# Side-chain substitutions in a minibinder against an EVE domain-containing protein

The target is an EVE domain-containing protein from Gammaproteobacteria.

Target sequence: MAKWLLKSEPSDYSIDDLAQDEITVWNGIRNFQARNFIKEKMRVDDSILFYHSSCKLTGVVGIAKVVSEAYADPAQFDEKSQYYDKKSQQENPKWFVIDVKFERKATAIFLLKEMKTSPELEDLLLFKQSRLSVLPVTDKQWHFIVSKINS

The starting design is a helical minibinder of 94 residues.

Starting sequence: DDDDEDEDEDEEDDEDDEEFRRRFERFFRESMRRLKRLLERLEDSGGEELLRFFRRQLESLEDMFERPLDAHIMFYLKRDVKRLVKQLERELSQ

Modelled complex:
Amino acid sequence: MAKWLLKSEPSDYSIDDLAQDEITVWNGIRNFQARNFIKEKMRVDDSILFYHSSCKLTGVVGIAKVVSEAYADPAQFDEKSQYYDKKSQQENPKWFVIDVKFERKATAIFLLKEMKTSPELEDLLLFKQSRLSVLPVTDKQWHFIVSKINS
Amino acid sequence: DDDDEDEDEDEEDDEDDEEFRRRFERFFRESMRRLKRLLERLEDSGGEELLRFFRRQLESLEDMFERPLDAHIMFYLKRDVKRLVKQLERELSQ
């Protein structure tokens, strides 16, 4: 099973929102690299680190799971949507989404500043591509991060 | 014996799906009323460009709601209406 880190601004959608909803669509992706991860690599039952970005306490705050296969983002075809893409076609959609399910909230936030000083995470794509909101995590990185949010 | 025929189970599952749909529709309509009320407050103090953005998003949600609703569309609408409420509340708090 693959492991992922998904970024969300808590003022938009927090781990508490996901806990309340239980299942939500992960939408609004308009970066091609992120889209390719969703469309081509994500599978049902893949694990997710829920990451709060652009906030006071930036870091990993919980765990979720992929619960659908990728499907076309309906917003791309709606001219009124902020996510509209006039170049996308019904027969060959450009943008994809998946559904995610809440698993648990972290006991303690694993803060970004602590993540940056962890040798176990030196290759984490989070540090190399700051604008990417969907990124793969290796099994070693996953295990290390989960150990920090359990404590 | 048991009257747990497949037909009864299918009928019960259909009723659960209809109950889920009715709960979603109630939630969505309540959320749309809240959005419209918040937008009226923004009209008193907001800029024209910001108003145009939110009005278009409201129309988008209404148009999508009029289409056939399956589980994916209902999750989509639920997520987007909650996002818009939060966005609008943030604008009004500034």
């Amino acid at each position: 099973m693959a492991k992922w880190l998904l970024k969300s601004e808590p003022s938009d959608y927090s781990i508490d929102d996901l806990a309340q909803d239980e299942i939500t669509v992960w939408n609004g992706i308009r970066n091609f690299q992120a889209r390719n991860f969703i469309k081509e690599k994500m599978r049902v039952d893949d694990s997710i680190l829920f990451y709060h970005s652009s906030c006071k306490l930036t870091g990993v705050v919980g765990i979720a799971k992929v619960v659908s296969e990728a499907y076309a983002d309906p917003a791309q075809f709606d001219e009124k949507s902020q996510y509209y893409d006039k170049k996308s076609q019904q027969e060959n959609p450009k943008w994809f989404v998946i559904d995610v399910k809440f698993e648990r909230k972290a006991t303690a936030i694993f803060l970004l500043k602590e993540m940056k000083t962890s040798p176990e995470l030196e290759d984490l794509l989070l540090f190399k591509q700051s604008r990417l909101s969907v990124l793969p995590v290796t099994d070693k990185q996953w295990h290390f991060i989960v150990s920090k949010i359990n404590s | 014996d048991d009257d747990d025929e497949d037909e009864d189970e299918d009928e019960e599952d259909d009723e659960d799906d209809e109950e889920f749909r009715r709960r979603f529709e109630r939630f969505f309509r309540e959320s749309m009323r809240r959005l419209k009320r918040l937008l009226e407050r923004l009209e008193d103090s907001g800029g024209e460009e910001l108003l145009r953005f939110f009005r278009r998003q409201l129309e988008s949600l209404e148009d999508m709601f009029e289409r056939p609703l399956d589980a994916h569309i209902m999750f989509y609408l639920k997520r987007d209406v909650k996002r818009l409420v939060k966005q609008l509340e943030r604008e009004l708090s500034q």

The site on the target spans the Ser11–Tyr13 loop, helical Asp17 and Asp21, strand residues Ile23–Val25 and Asp99, nearby Asn27, and the mostly loop-like stretch from Tyr71 to Tyr83. Binder helix 2 lies against target Asp78–Gln82, and helix 3 covers most of the remainder. All structures and effects described here are predictions from a structural model and have not been verified by experiment.

## Arg56Ser and Ser60Leu

Carrying Arg56Ser and Ser60Leu, the binder is predicted to bind far more weakly than the starting design. In the original helix 2, Arg56 hydrogen-bonds to the backbone of target Glu79, while Ser60 hydrogen-bonds to target Asp78 and rests against target Lys80. The mutant cannot be placed reliably on the target. Serine may lack the reach of arginine, and leucine has no hydroxyl to offer, but the two effects cannot be separated.

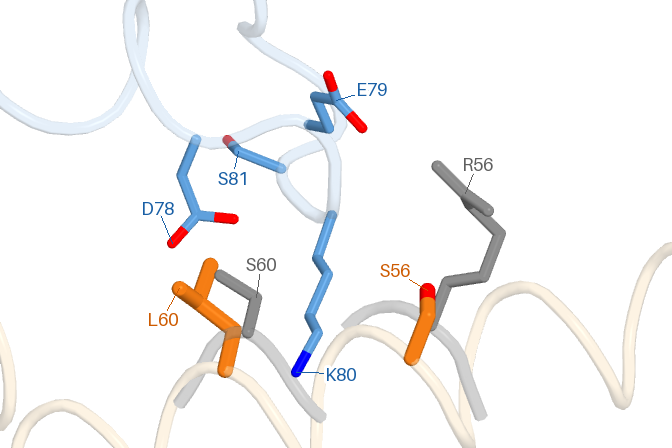
Arg56Ser and Ser60Leu near target Asp78, Glu79, Lys80 and Ser81, with old side chains in gray, new ones in orange and target residues in blue. In every panel, a dashed line is a polar contact in that particular model; a bond that most other predictions lack is treated as absent in the text.

## Arg56Ile

The likely effect of Arg56Ile is that binding stays about the same. Isoleucine gives up the hydrogen bond to target Glu79 and packs against target Lys80, while binder Phe75 gains contact with target Val25. Nonpolar packing plausibly offsets the lost bond. The starting design is retained.

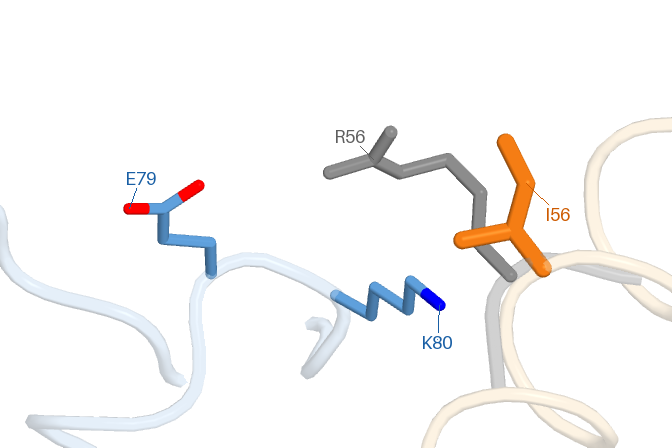
Arg56Ile beside target Glu79 and Lys80.

## Arg56Phe

With Arg56Phe in place, the binder is expected to underperform the starting design. Phenylalanine also forfeits the bond to target Glu79, but only grazes target Lys80, and binder Phe53 loses contact with target Gln82. The rigid ring seems to fit this loop less well than isoleucine does.

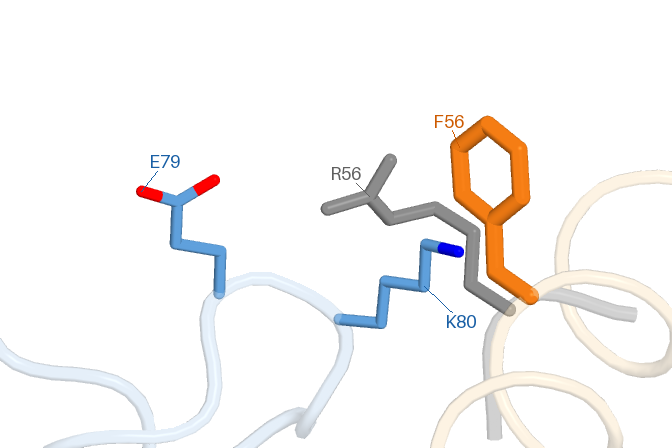
Arg56Phe beside target Glu79 and Lys80.

## Arg83Ala and Gln87Pro

For Arg83Ala with Gln87Pro, the predicted outcome is a large loss of affinity. In helix 3, Arg83 originally forms a salt bridge with target Asp12 and a hydrogen bond with target Asn27, whereas Gln87 only brushes target Gln82. No dependable binding mode emerges for the mutant. Alanine cannot make arginine's bonds and proline tends to break helices, so either could contribute.

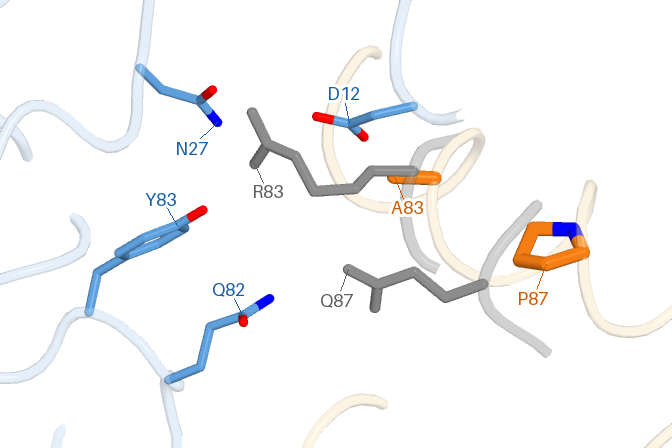
Arg83Ala and Gln87Pro with target Asp12, Asn27, Gln82 and Tyr83.

## Phe53Arg

Carrying Phe53Arg, the binder is impaired in predicted binding relative to the starting design. Phe53, in helix 2, packs against target Gln82, whereas arginine finds no lasting partner. Binder Gln57 loses its hydrogen bond to the target Lys80 backbone, and binder Arg83 loses its bonds to target Asp12 and Asn27, although binder His72 gains one to target Asp99. A charged side chain may suit this position less well than a hydrophobic one.

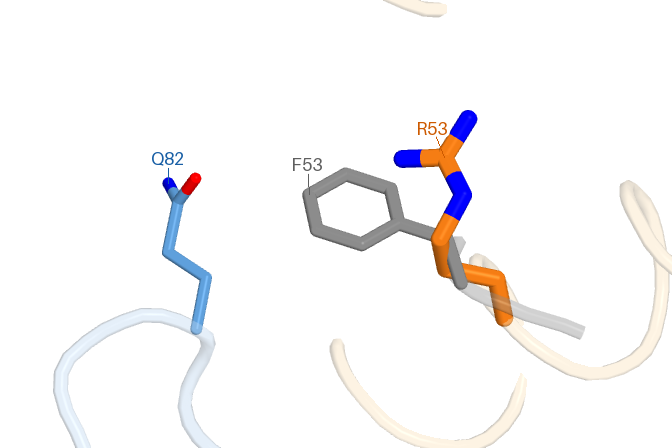
Phe53Arg beside target Gln82.

## Phe53Glu and Arg56Asp

The likely effect of Phe53Glu with Arg56Asp is that binding gets much weaker. Glu53 does not maintain the packing on target Gln82, and Asp56 exchanges the bond to target Glu79 for marginal contact with target Lys80. Binder Gln57 again loses its bond to the Lys80 backbone. The added carboxylates may be repelled by target Asp78 and Glu79, though neither substitution is tested alone.

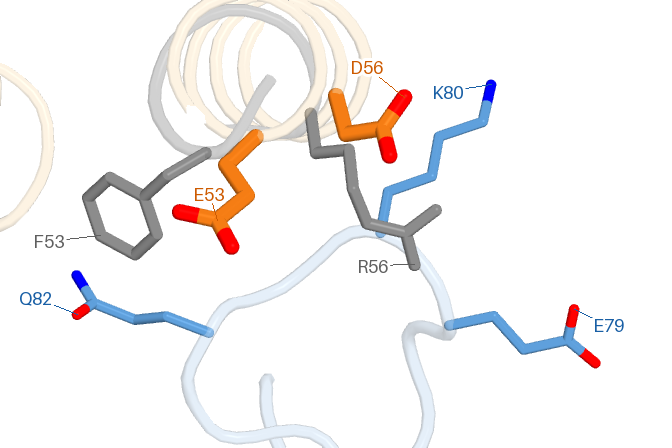
Phe53Glu and Arg56Asp near target Glu79, Lys80 and Gln82.

## Phe53Leu and Arg83Met

With Phe53Leu and Arg83Met in place, the binder roughly matches the starting design in modelled affinity and is not carried forward. Leu53 lacks steady contact with the target, and Met83 packs against target Asp12 in place of arginine's polar bonds. Binder Arg79 trades its salt bridge with Asp12 for a hydrogen bond to target Asn27, and binder His72 and Phe75 gain contacts with target Asp99 and Thr24, respectively. The original contacts at positions 53 and 83 thus appear dispensable, at least in this combination.

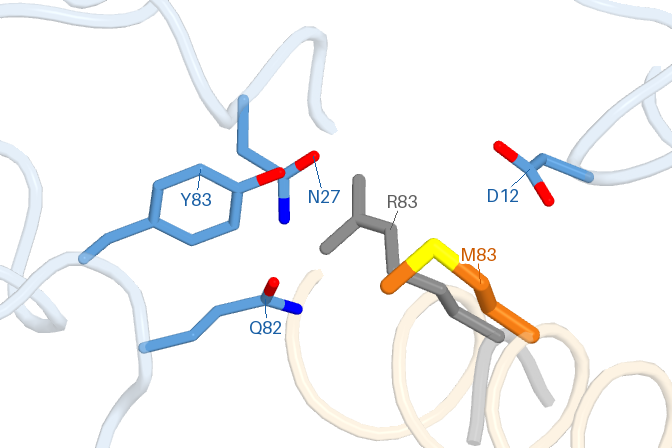
Arg83Met with target Asp12, Asn27, Gln82 and Tyr83.

## Asp80Asn

For Asp80Asn, the predicted outcome is a gain of affinity, making this mutant the best design so far. In helix 3, the hydrogen bond from Asp80 to target Asn27 gives way to slight contact. Binder His72 gains a bond to target Asp99, but weaker mutants show this too, so the contacts do not readily explain the gain. Removing a negative charge that faces an acidic site may help.

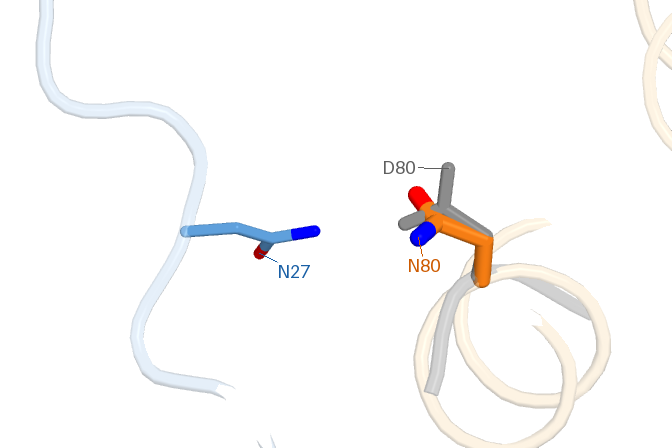
Asp80Asn beside target Asn27.

## Lys78Arg and Lys86Arg

Carrying Lys78Arg and Lys86Arg, both in helix 3, the binder improves on the Asp80Asn design in predicted binding. Arg78 keeps lysine's salt bridge with target Asp21, packs against that residue, and adds hydrogen bonds to the backbone of target Asp21 and Ile23. Arg86 preserves lysine's salt bridge with target Asp17 and its bond to the target Asp12 backbone. The broad guanidinium group can reach several acceptors at once, which suggests a role for Arg78, although it is not tested separately. Both substitutions are carried forward.

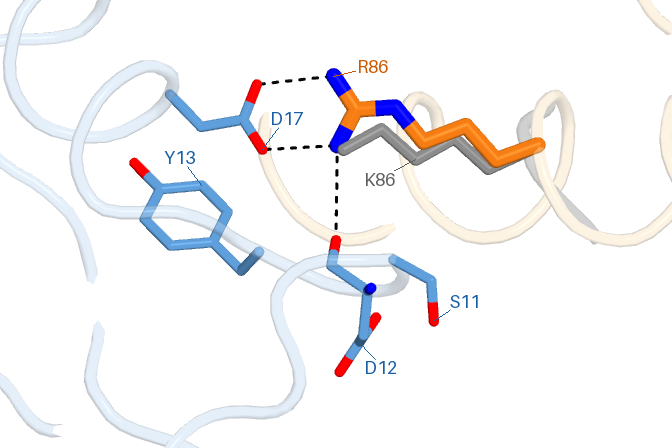
Lys86Arg with target Ser11, Asp12, Tyr13 and Asp17.

## His72Asn

The likely effect of His72Asn is that binding gets much weaker than in the best design so far. His72, early in helix 3, hydrogen-bonds to target Tyr71 and Asp99 and packs against Tyr71. Asparagine retains only the packing. Binder Phe75 also loses contact with target Thr24 and Asp99, and binder Arg78 loses its salt bridge with target Asp21. The imidazole's reach and shape probably help seat this end of the helix.

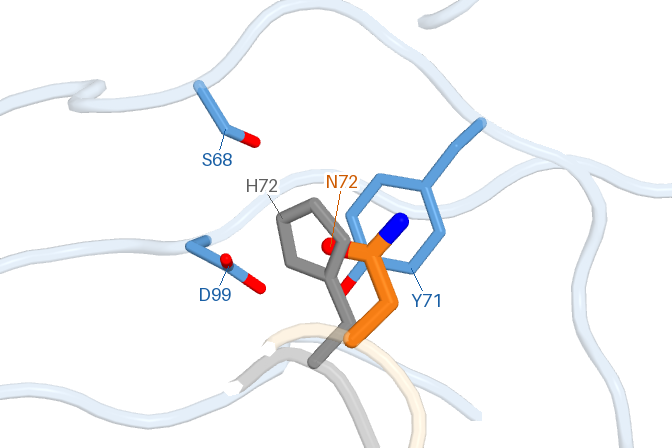
His72Asn with target Ser68, Tyr71 and Asp99.

## Asp63Leu and Tyr76Asp

With Asp63Leu and Tyr76Asp in place, the binder is expected to fall far short of the best design so far. Before the change, Asp63 in helix 2 forms a salt bridge with target Lys80, and Tyr76 in helix 3 packs against target Pro74 and Ala75. The model finds no convincing arrangement for the mutant complex. Losing the ion pair, placing a charge against a nonpolar patch, or both could be responsible.

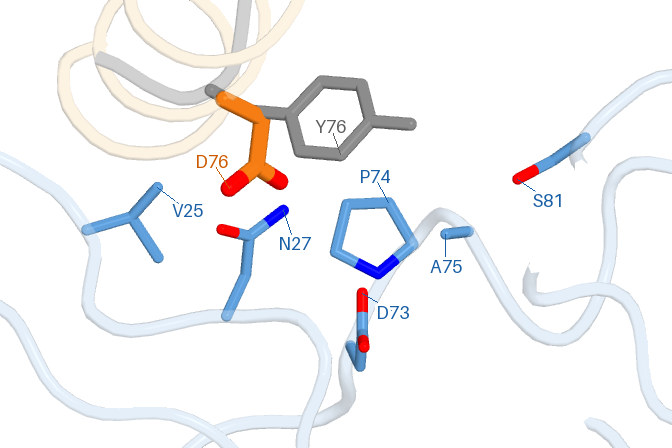
Tyr76Asp, laid onto the earlier design's pose, with target Val25, Asn27, Asp73, Pro74, Ala75 and Ser81.

## Tyr76Met and Arg79His

For Tyr76Met with Arg79His, the predicted outcome is a gain of affinity, and the mutant becomes the best design so far. Met76 keeps tyrosine's contact with target Pro74 and packs against target Val25 instead of Ala75. His79, one helical turn away, still packs against target Tyr13 but hydrogen-bonds to target Thr24 rather than the Val25 backbone. Binder Arg90 gains packing on target Ser11, while binder Ile73 leaves Pro74. Flexible methionine and compact histidine may fit this surface better, but neither can be credited alone.

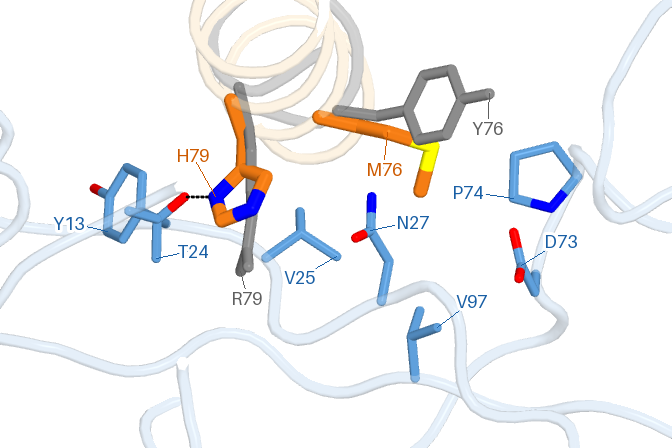
Tyr76Met and Arg79His with target Tyr13, Thr24, Val25, Asn27, Asp73, Pro74 and Val97.

## Asp4Gly and Asp8Ala

Carrying Asp4Gly and Asp8Ala, the binder is essentially unchanged in predicted binding from the best design so far. These positions, in the N-terminal loop and helix 1, have no persistent target contact before or after substitution, which probably explains the result. Neither change is kept.

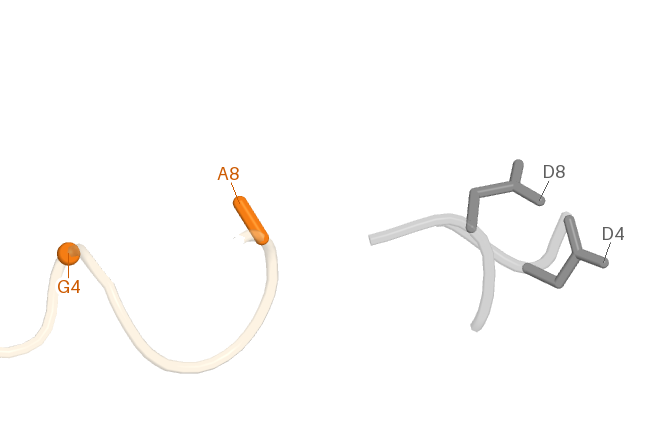
Asp4Gly and Asp8Ala, with the old binder laid onto the new pose and no target residue close enough to be drawn.

## Gln87Ser and Arg90Thr

The likely effect of Gln87Ser with Arg90Thr is that binding gets much weaker than in the best design so far. Gln87 only skims target Asp12, but Arg90, late in helix 3, forms a salt bridge with it, packs against target Ser11 and hydrogen-bonds to the Ser11 backbone. Neither shorter replacement holds onto the target. The binder shifts, and its Arg56 loses packing on target Lys80. Loss of Arg90 is the likelier cause, though the pairing leaves this unproven.

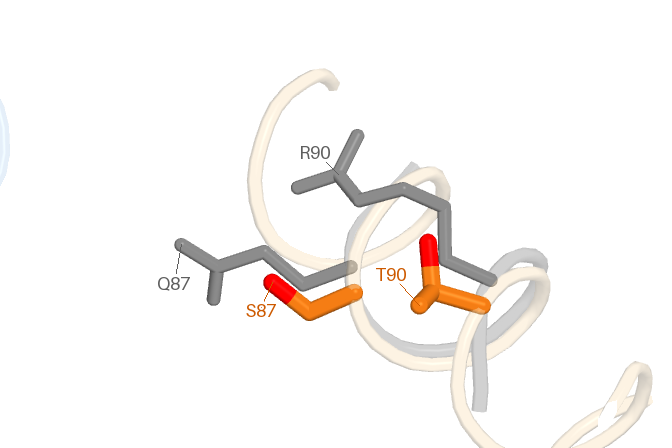
Gln87Ser and Arg90Thr, with the old binder laid onto the new pose and no target residue close enough to be drawn.

## Phe75Leu

With Phe75Leu in place, the binder is expected to roughly match the best design so far. Phe75, in helix 3, packs against target Ile23, Thr24 and Asp99, whereas leucine retains only Ile23. That hydrophobic contact may be sufficient. Phenylalanine is retained.

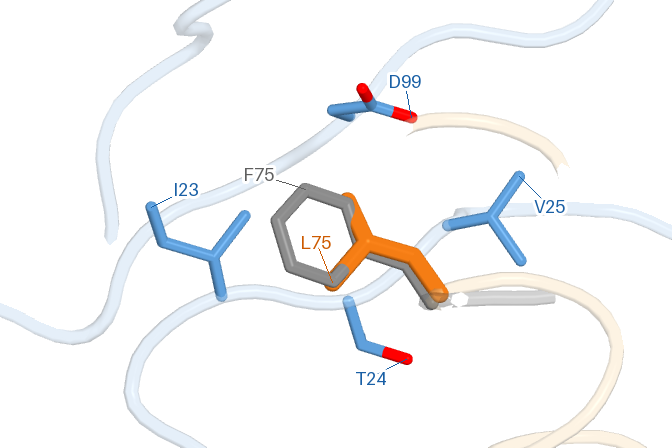
Phe75Leu with target Ile23, Thr24, Val25 and Asp99.

## Resulting design

The best design overall carries Tyr76Met, Lys78Arg, Arg79His, Asp80Asn and Lys86Arg, all in helix 3. It is predicted to bind far better than the starting design, through a confidently modelled interface in which binder Asn80 hydrogen-bonds to target Asn27.

Final sequence: DDDDEDEDEDEEDDEDDEEFRRRFERFFRESMRRLKRLLERLEDSGGEELLRFFRRQLESLEDMFERPLDAHIMFMLRHNVKRLVRQLERELSQ

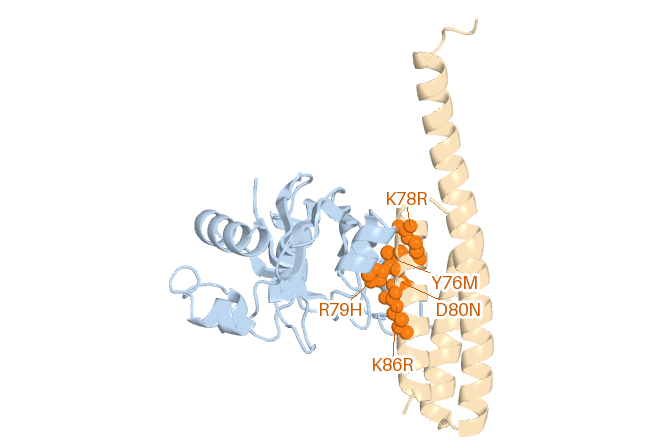
The final complex, with the target in pale blue, the binder in pale orange and side chains that differ from the start as orange spheres.

## What the target wants from a binder

Along helix 3, the predictions favor arginines at binder positions 78, 86 and 90, facing target Asp21, Asp17 and Asp12, respectively. They favor histidine at 72, between target Tyr71 and Asp99, and neutral asparagine over aspartate at 80. Phenylalanine or leucine at 75 covers target Ile23, and Met76 paired with His79 suits the surface formed by target Pro74, Val25, Thr24 and Tyr13.

In helix 2, the favored design surrounds target Lys80 with binder Gln57, Ser60 and the acidic Glu59 and Asp63, although none of these is tested alone. Position 56 accepts arginine or isoleucine, and position 53 appears to prefer a hydrophobic side chain.

The predictions argue against Arg53, Phe56 and Asn72. With less certainty, because the changes come in pairs, they also disfavor acids at 53, 56 and 76, leucine at 60 or 63, proline within helix 3, and short side chains at 56, 83 and 90.